The target is a MarR family transcriptional regulator from Pseudomonadota, or possibly one domain of it: MEDVVAHCLLTRTRTISRVITSIYDSELRPHGLTSSQFSLLVRIARMKGASRADLARASHQERSTSTRNLQVVLNEGWAEEVTPDSGRSRPILISPAGRALLHAAGPAWRAAQAKARRLLGEEGAASLVSVADSLPPE

The starting design is an 89-residue minibinder: RPFAFNEERFYARLGEFYPELLAFARENGEDVRAARRMFVPVASITAEAPSAEEAIAAFRAWVRRNGGTPASTRLVVRFIRDLYRELSQ

Predicted starting complex, target first:
């Protein structure tokens, strides 16, 4: 019983995620962004025309959370959903305002990254990245 | 596109302006949400308008249709002039 609690990987993973997320959210707050919204904007900019379904699949989030974050980004005008000439999926593109916001929030994101690395330590951060990058796709 | 050769500087300059606009609205007792709404047309207009004068005219037209806060509107107009001066060189 106590060995299960003391060495639980699930609990530790959730704690790390919450603590790291809090660091990023705190640094991004002055820009009116959550870390999830910032990450979504980065993904939109990189994927250059992804559909709602593509973005949801790539987010690794629950569908309701993914939908809410995307709705905020579209409502704010940081991204635009475009009606294509044909019957294809509606591509979502970053707007000029969204690109400017990524530039504005860049220093805050870097500050959050630095703080997270200090908290985890160099070896801890490197191990976390290595493990995460080697995980199988969902 | 007026800043195609300076795209990174263009978005960086807009990015610097965004928090300044919000802070300025706050300091002048203006509706921060209304000031925030003005940033989207500023970014879209300056991405395409060939001159500061055309950008300012388009922005003033947007404010007439959608509303804007007086002090923040003046700040935006000044920013547009500065943007075209700085990035056209």
């Amino acid at each position: 019983m106590e060995d299960v609690v003391a060495h639980c990987l699930l609990t530790r993973t959730r704690t790390i995620s919450r603590v790291i997320t809090s660091i990023y959210d705190s640094e991004l707050r002055p820009h009116g962004l959550t870390s999830s919204q910032f990450s979504l904007l980065v993904r939109i900019a990189r994927m250059k025309g992804a559909s709602r379904a593509d973005l949801a699949r790539a987010s690794h989030q629950e569908r309701s959370t993914s939908t809410r974050n995307l709705q905020v980004v579209l409502n704010e005008g940081w991204a635009e959903e475009v009606t294509p000439d044909s019957g294809r999926s509606r591509p979502i593109l970053i707007s000029p305002a969204g690109r400017a916001l990524l530039h504005a929030a860049g220093p805050a994101w870097r500050a959050a990254q630095a703080k997270a690395r200090r908290l985890l330590g160099e070896e801890g951060a490197a191990s976390l990245v290595s493990v995460a990058d080697s995980l199988p796709p969902e | 596109r007026p800043f195609a050769f300076n795209e990174e500087r263009f978005y960086a300059r807009l990015g610097e302006f965004y928090p300044e606009l919000l802070a300025f609205a706050r300091e002048n007792g203006e509706d921060v949400r209304a000031a925030r709404r003005m940033f989207v047309p500023v970014a879209s207009i300056t991405a395409e308008a060939p001159s500061a004068e055309e950008a300012i005219a388009a922005f003033r037209a947007w404010v007439r249709r959608n509303g804007g806060t007086p002090a923040s509107t003046r700040l935006v107009v000044r920013f547009i002039r500065d943007l075209y001066r700085e990035l056209s060189q």

The site brings together three stretches of the target: Pro30, His31 and Gly32; Glu76, Gly77 and Trp78; and a helical face running from Pro96 to Ala104. At the start, the binder's first helix lays Tyr11, Leu14 and Tyr18 against that face, and its second adds Phe39, Val40, Ala43 and Ala47. Binder Glu7 and Arg36 form salt bridges with target Arg99 and Glu76, respectively.

All structures and effects on binding described here come from computer predictions, and none has been measured. Each round mutates the parent sequence, meaning the best design so far, and is compared with it. Mutations always refer to the binder.

## Round 1

How does Leu14Ile + Val40Thr, one mutation in each contacting helix, affect the starting design?

Result: Predicted affinity is lower, and the parent sequence stays. Ile14 rests on the target's Ala100 as leucine did. Thr40 keeps valine's contacts with target Gly77 and Ala97 and adds a hydrogen bond to the backbone of Glu76. Binder Phe39 shifts from target Ala100 to Leu101, and binder Glu8 meets target His103. These contacts do not clearly explain the loss, but they show that an extra hydrogen bond is no guarantee of improvement.

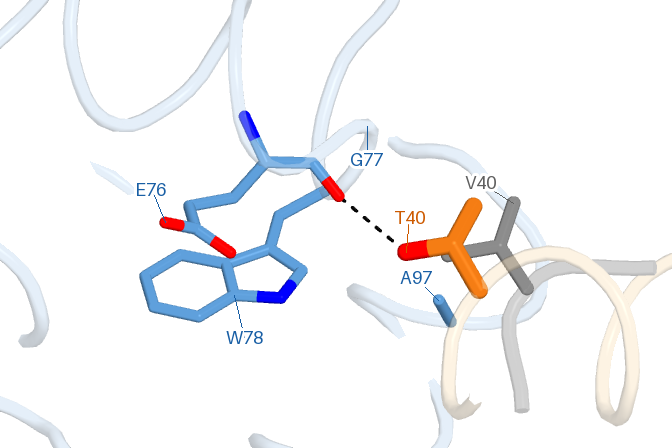
Val40Thr near target Glu76, Gly77, Trp78 and Ala97, with the old side chain gray, the new one orange and the target's residues blue. Dashes in these pictures mark polar contacts in a single prediction; some don't hold up in repeat predictions, and the text doesn't count them.

## Round 2

What follows from Glu7Lys + Phe39Leu, which reverses a charge and removes a ring?

Result: The variant is predicted to bind more weakly and is dropped. Glu7 paired with the target's Arg99, whereas the positively charged Lys7 finds no stable partner. Phe39 lay against target Ala97 and Ala100, but the smaller leucine only grazes Ala97. Either loss could be responsible.

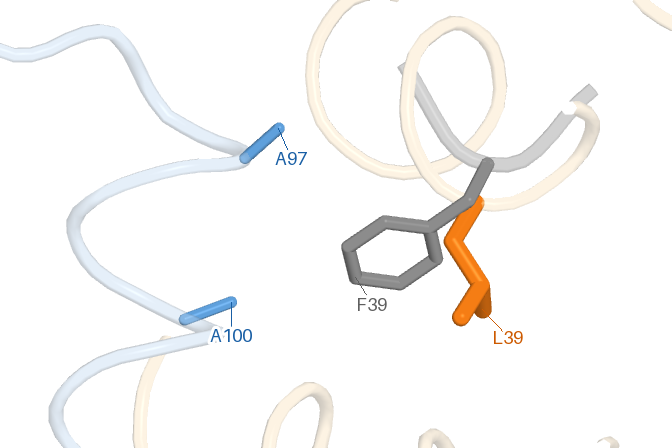
Phe39Leu beside target Ala97 and Ala100.

## Round 3

What does Ala43Val, two added methyl groups in the second helix, do?

Result: It lowers predicted affinity, so alanine stays. Valine touches the same target residues, Pro96 and Ala97, but binder Leu14 loses target Ala100 and binder Ala47 loses target Pro96. The branched side chain probably props the surfaces apart where alanine lets them sit close.

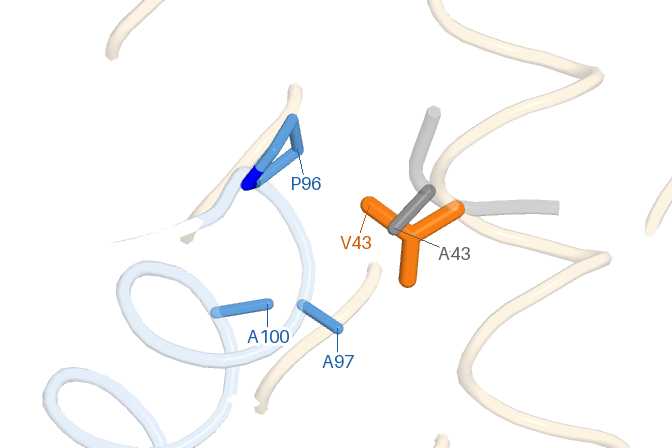
Ala43Val with target Pro96, Ala97 and Ala100.

## Round 4

How does the design respond to Ala12Arg + Pro41Ala, which alters both helices?

Result: This variant is predicted to bind more tightly and becomes the parent sequence. Neither new residue does much directly: Arg12 only brushes the target's His103, as alanine did, and position 41 has no lasting target contact before or after. Elsewhere, binder Tyr18 and Phe39 both gain contact with target Trp78, while Glu7 loses its salt bridge to target Arg99.

Proline lacks the backbone NH that helps hold a helix together, so replacing it may let the second helix settle better. That is an inference, and the two mutations cannot be credited separately.

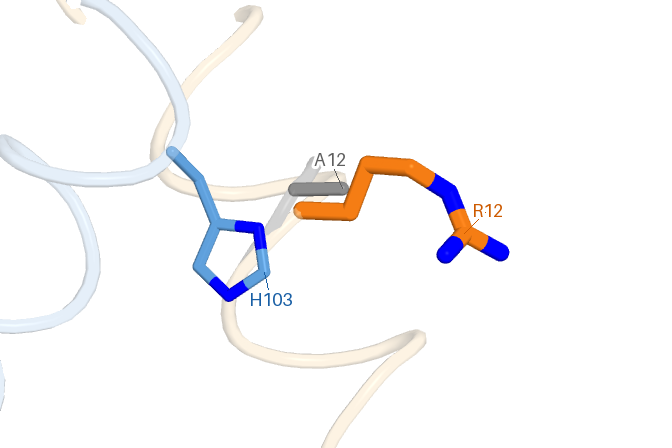
Ala12Arg near target His103.

## Round 5

What happens when Ala47Phe puts an aromatic ring farther along the second helix?

Result: Weaker binding is predicted, and the mutation is discarded. Phenylalanine meets only the target's Pro96, which alanine already reached, and binder Phe39 comes away from target Trp78. The extra bulk seems to disturb the helix's seating without finding a new partner.

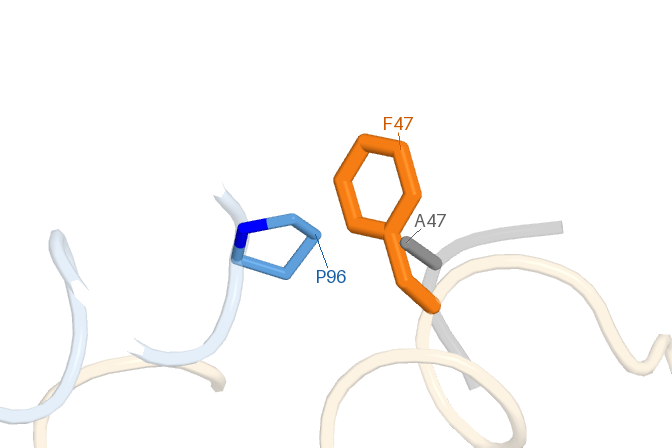
Ala47Phe beside target Pro96.

## Round 6

How does Arg36Met, a swap of a charged side chain for a nonpolar one, compare?

Result: Predicted affinity is about the same, and the parent sequence keeps Arg36. In this parent, arginine only skims the target's Gly32 and Glu76. Methionine settles against Gly32 and Trp78, while binder Arg33 pairs with target Glu76, Glu7 with target Arg99, and Leu22 touches target His31. The added contacts bring no net gain, which suggests that this position accepts more than one kind of chemistry.

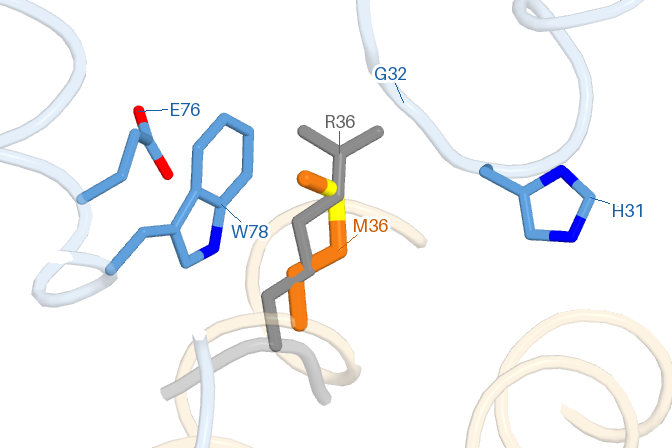
Arg36Met among target His31, Gly32, Glu76 and Trp78.

## Round 7

What is the effect of Tyr11Asp + Phe39Ile, which replaces an aromatic residue in each helix?

Result: Predicted affinity is far lower, and the pair is rejected. Tyr11 covered the target's Pro96, Arg99, Ala100 and His103, and Phe39 covered Trp78, Ala97 and Ala100. The variant cannot be placed reliably on the target, so its contacts are unknown. Losing two broad packing surfaces at once is a plausible cause.

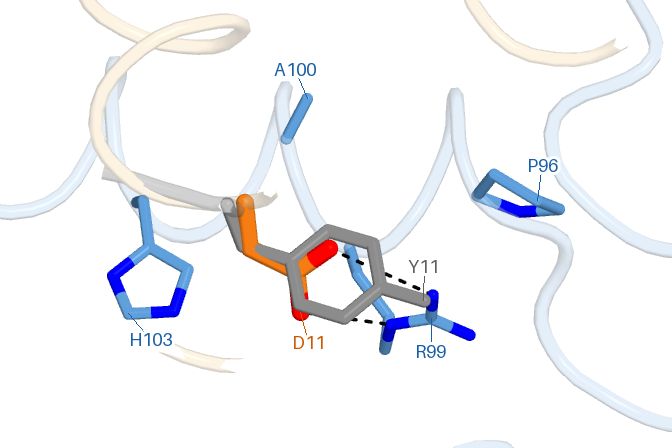
Tyr11Asp with target Pro96, Arg99, Ala100 and His103.

## Round 8

How does Tyr11Gln, a neutral polar replacement, fare on its own?

Result: The design is predicted to bind much more weakly, so Tyr11 remains. Glutamine still reaches the target's Arg99 and His103, but it leaves Pro96 and trades packing on Ala100 for a hydrogen bond to that residue's backbone. This patch appears to favor nonpolar cover, for which an amide is a poor substitute.

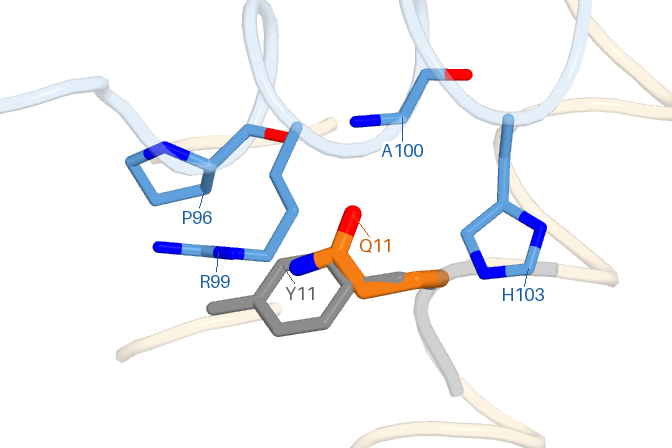
Tyr11Gln facing target Pro96, Arg99, Ala100 and His103.

## Round 9

What comes of enlarging two small residues with Gly15Ser + Ala43Ile?

Result: Predicted affinity drops sharply, and neither mutation is kept. In the parent sequence, Gly15 lies just within reach of the target's Ala100 and Ala104, and Ala43 sits on Pro96 and Ala97. No dependable binding arrangement emerges for the variant. Crowding at position 43 would agree with the valine result, though Ser15 may contribute too.

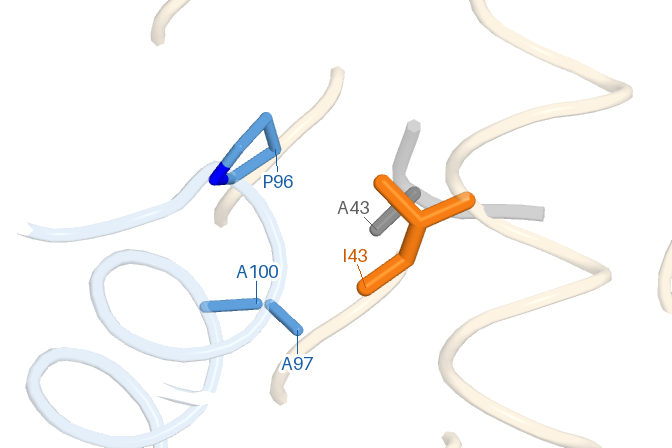
Ala43Ile beside target Pro96, Ala97 and Ala100.

## Round 10

What about Arg12Gln + Ala43Leu, which introduces an amide and a larger nonpolar side chain?

Result: Much weaker binding is predicted, leaving the parent sequence in place. The model is again too uncertain to show new contacts. Arg12 had only slight contact with the target's His103, whereas Ala43 fitted against Pro96 and Ala97. Leucine's bulk is therefore the likelier cause, although it is not tested alone.

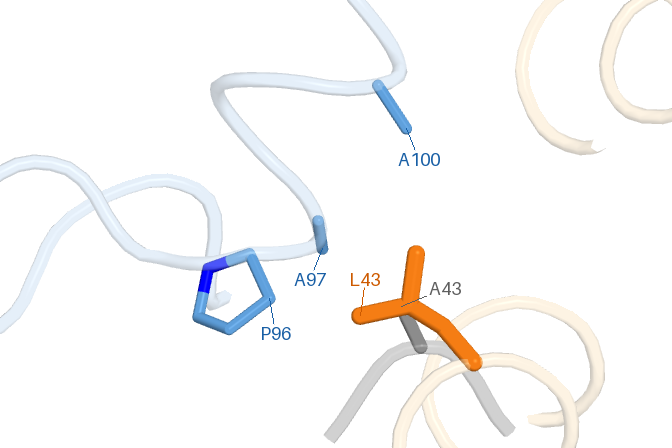
Ala43Leu near target Pro96, Ala97 and Ala100.

## Round 11

How does removing two charges from the first helix with Glu8Gln + Arg26Met turn out?

Result: Predicted affinity is lower, and both mutations are set aside. Position 8 grazes the target's His103 with either side chain. Arg26, however, donated a hydrogen bond to the backbone of target Pro30, which methionine's side chain cannot do, and Met26 has no consistent contact. That lost bond is the most visible explanation, without excluding a role for Gln8.

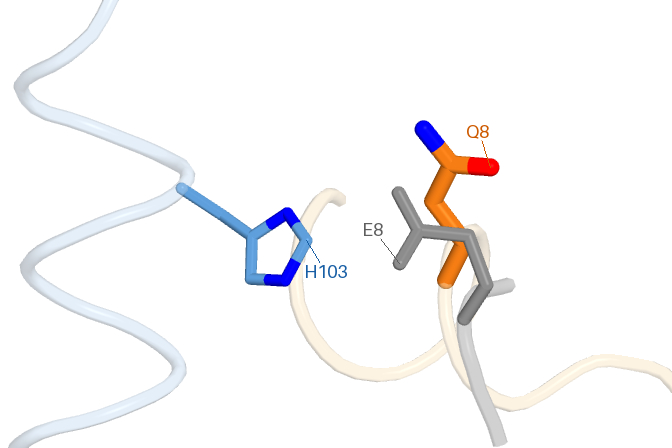
Glu8Gln next to target His103.

## Round 12

What does Tyr11Leu, an aliphatic side chain in place of an aromatic one, do?

Result: Predicted affinity is essentially unchanged, and the parent sequence retains tyrosine. Leucine gives up the target's Pro96 but still covers Arg99, Ala100 and His103. Binder Glu7 regains its salt bridge to target Arg99 and Glu8 hydrogen-bonds and packs with target His103, while Phe39 loses target Ala100. Set beside glutamine, leucine suggests that nonpolar bulk matters more here than the ring or its hydroxyl.

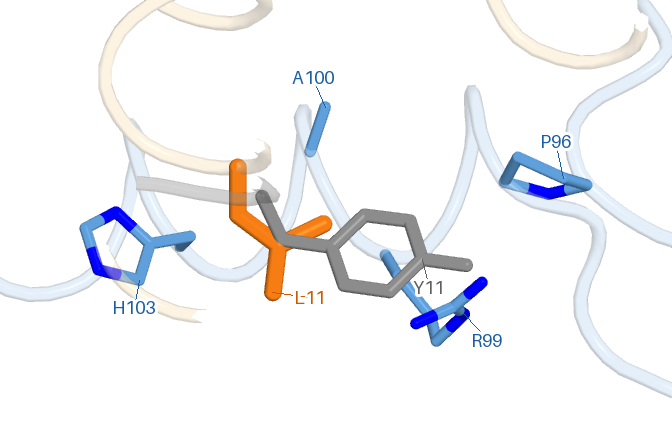
Tyr11Leu against target Pro96, Arg99, Ala100 and His103.

## Round 13

Which way does Glu8Met + Ala43Ser, one less polar residue and one more polar, move the design?

Result: The variant is predicted to bind more weakly and is not carried forward. Met8 stays at the fringe of the target's His103, and Ser43 keeps alanine's contacts with Pro96 and Ala97. Yet binder Tyr18 and Phe39 both lose target Trp78, and Phe39 also loses target Ala100. A hydroxyl may sit poorly on this nonpolar spot and shift the helix, though the blame cannot be divided.

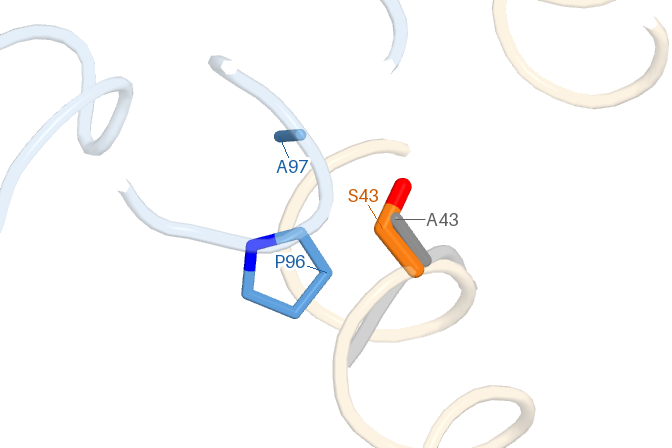
Ala43Ser beside target Pro96 and Ala97.

## Round 14

What happens when Tyr11Glu is the only mutation?

Result: Predicted affinity is much lower, so tyrosine stays. Glutamate packs against the target's Arg99 and forms a salt bridge with it, but abandons Pro96, Ala100 and His103. Binder Tyr18 and Phe39 also part from target Trp78. One charge pair apparently cannot replace the nonpolar cover that tyrosine or leucine provides.

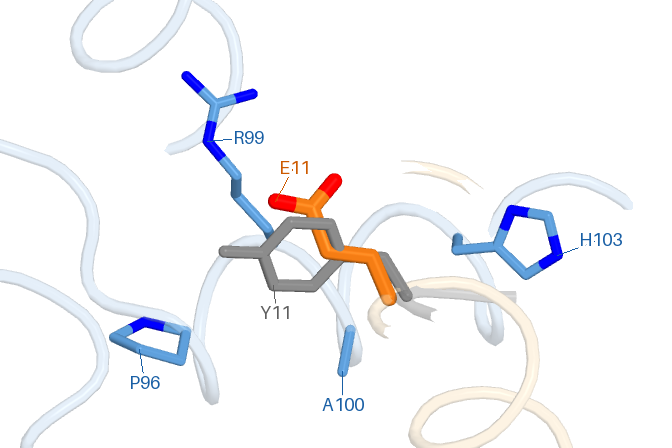
Tyr11Glu with target Pro96, Arg99, Ala100 and His103.

## Round 15

What is the outcome of shortening two first-helix side chains with Glu8Asp + Tyr18Val?

Result: The prediction is for weaker binding, and the parent sequence stands. Asp8 gains a hydrogen bond to the target's His103. Tyr18, though, lay against target His31, Trp78 and Leu101 and hydrogen-bonded to the His31 backbone, and valine keeps none of this. Binder Phe39 also loses target Trp78 and Ala100. The tyrosine's reach across separate stretches of the target probably outweighs the new bond.

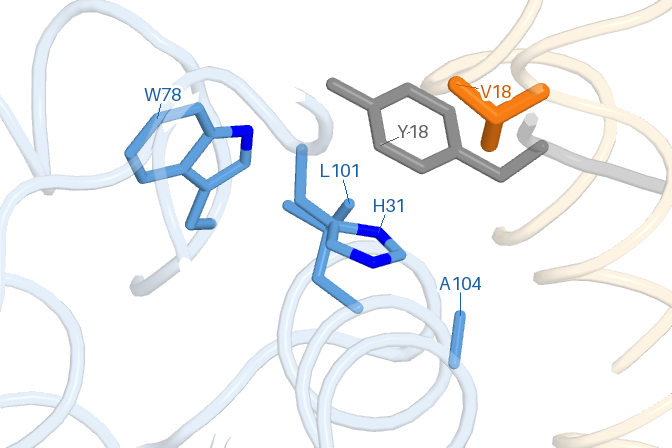
Tyr18Val among target His31, Trp78, Leu101 and Ala104.

## Round 16

How does Gly15His + Ala43Gly, adding a side chain in one helix and removing one in the other, perform?

Result: It is predicted to bind far more weakly and is discarded. No trustworthy complex is obtained, so any explanation is tentative. Histidine may not fit where Gly15 approached the target's Ala100 and Ala104. Gly43 removes the methyl group that met target Pro96 and Ala97, and glycine also tends to loosen helices.

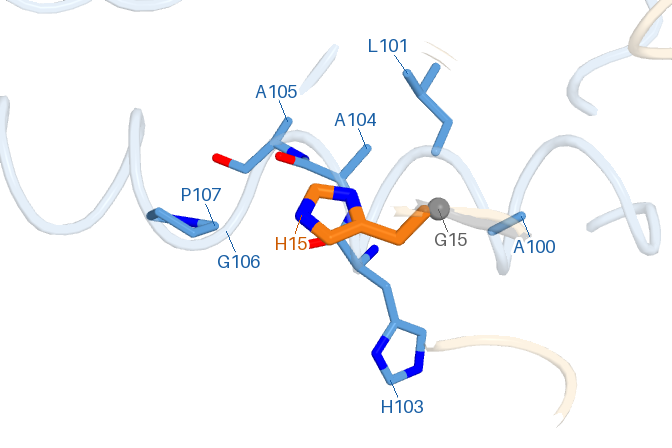
Gly15His laid onto the parent's pose, with target residues including Ala100, Leu101, His103 and Ala104.

## Round 17

What does Pro19Arg, a long charged side chain in the first helix, do?

Result: Predicted affinity is higher, and this variant becomes the parent sequence. Proline only brushed the target's Ala104. Arginine lies along His31 and Ala104 and hydrogen-bonds to the Ala104 backbone, while binder Arg26 gains packing against target Pro30. Arginine seems well suited here because its long stem can pack while its tip reaches a backbone carbonyl. Removing a proline may also help the helix.

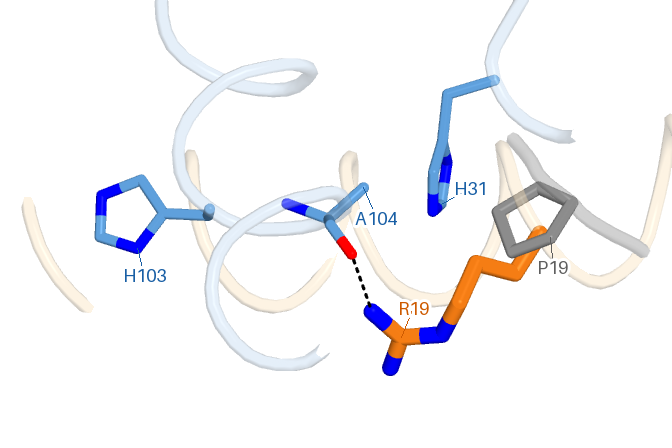
Pro19Arg near target His31, His103 and Ala104.

## Round 18

How does the design respond to Phe39Val, a smaller nonpolar residue in the second helix?

Result: Predicted affinity falls steeply, and Phe39 is retained. The ring spanned the target's Trp78, Ala97 and Ala100, whereas valine holds on to none of them. Binder Tyr18 and Val40 lose target Trp78 as well. Being nonpolar is apparently not enough without the size to bridge this gap, which fits the earlier paired results with leucine and isoleucine.

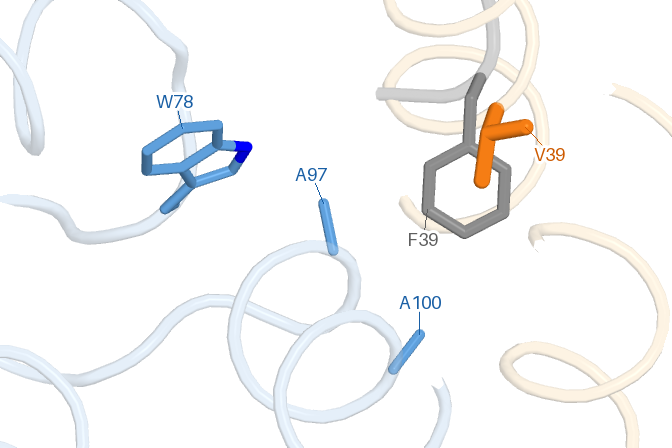
Phe39Val facing target Trp78, Ala97 and Ala100.

## Round 19

What changes when Arg19Tyr exchanges a flexible charged side chain for a ring?

Result: The variant is predicted to bind more weakly, so Arg19 stays. Tyrosine still touches the target's His31 and Ala104, but it hydrogen-bonds to His31 instead of the Ala104 backbone. Binder Tyr11 gains target Ala100, while binder Tyr18, Arg26 and Val40 lose packing on target His31, Pro30 and Trp78, respectively. The rigid ring may be harder for its neighbors to accommodate than arginine.

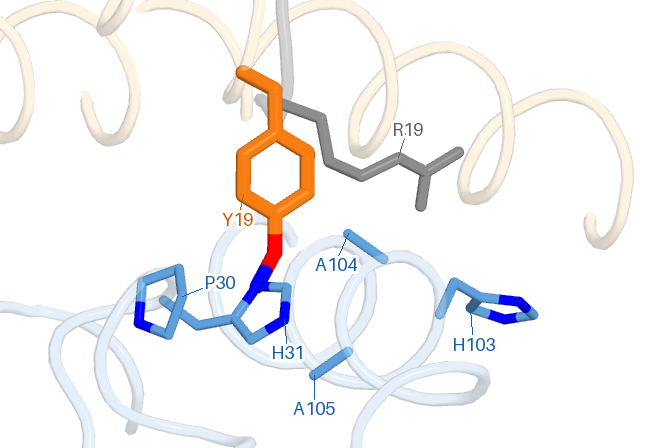
Arg19Tyr with target Pro30, His31, His103, Ala104 and Ala105.

## The overall best design

The best design comes from round 17 and carries Ala12Arg + Pro19Arg + Pro41Ala. It is predicted to bind much more tightly than the starting design, and its interface is modelled with confidence.

Its sequence is: RPFAFNEERFYRRLGEFYRELLAFARENGEDVRAARRMFVAVASITAEAPSAEEAIAAFRAWVRRNGGTPASTRLVVRFIRDLYRELSQ

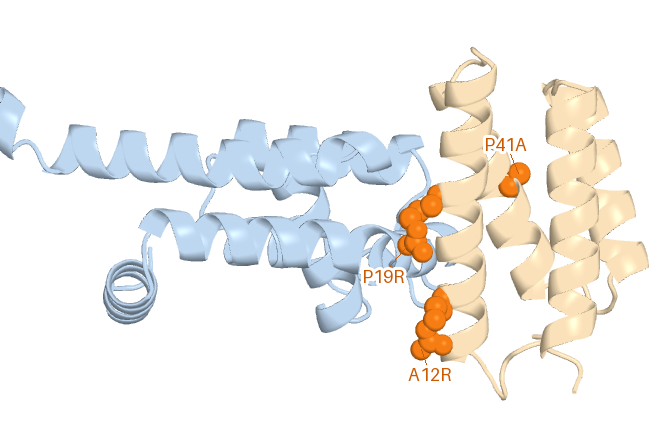
The whole final complex, with the target pale blue, the binder pale orange and the side chains that differ from the start as orange spheres.

## What this target wants from a binder

The predictions favor a largely nonpolar core built on three binder positions. Position 11 needs a sizable hydrophobic side chain, tyrosine or leucine, over the target's Arg99 and His103. Position 39 favors phenylalanine, spanning target Trp78, Ala97 and Ala100. Tyr18 links target His31, Trp78, Leu101 and Ala104, though its only replacement came with another mutation. Leu14 and Val40 fill in around this core.

Where the binder passes close to the target's helix, the predictions favor small residues: alanine at 43 and 47 over target Pro96 and Ala97 and, on evidence from paired mutations only, glycine at 15. At the rim they favor long hydrogen-bond donors, with Arg19 reaching the backbone of target Ala104 and, less certainly, Arg26 reaching that of Pro30. Both improvements remove a helical proline, although that effect is never separated from what is added. The salt bridges from binder Glu7 and Arg36 appear dispensable.

The changes to avoid, by these predictions, are polar or acidic residues at 11, shorter side chains at 18 and 39, and extra bulk at 43 and 47. A new hydrogen bond or salt bridge is not expected to pay for lost packing in the core.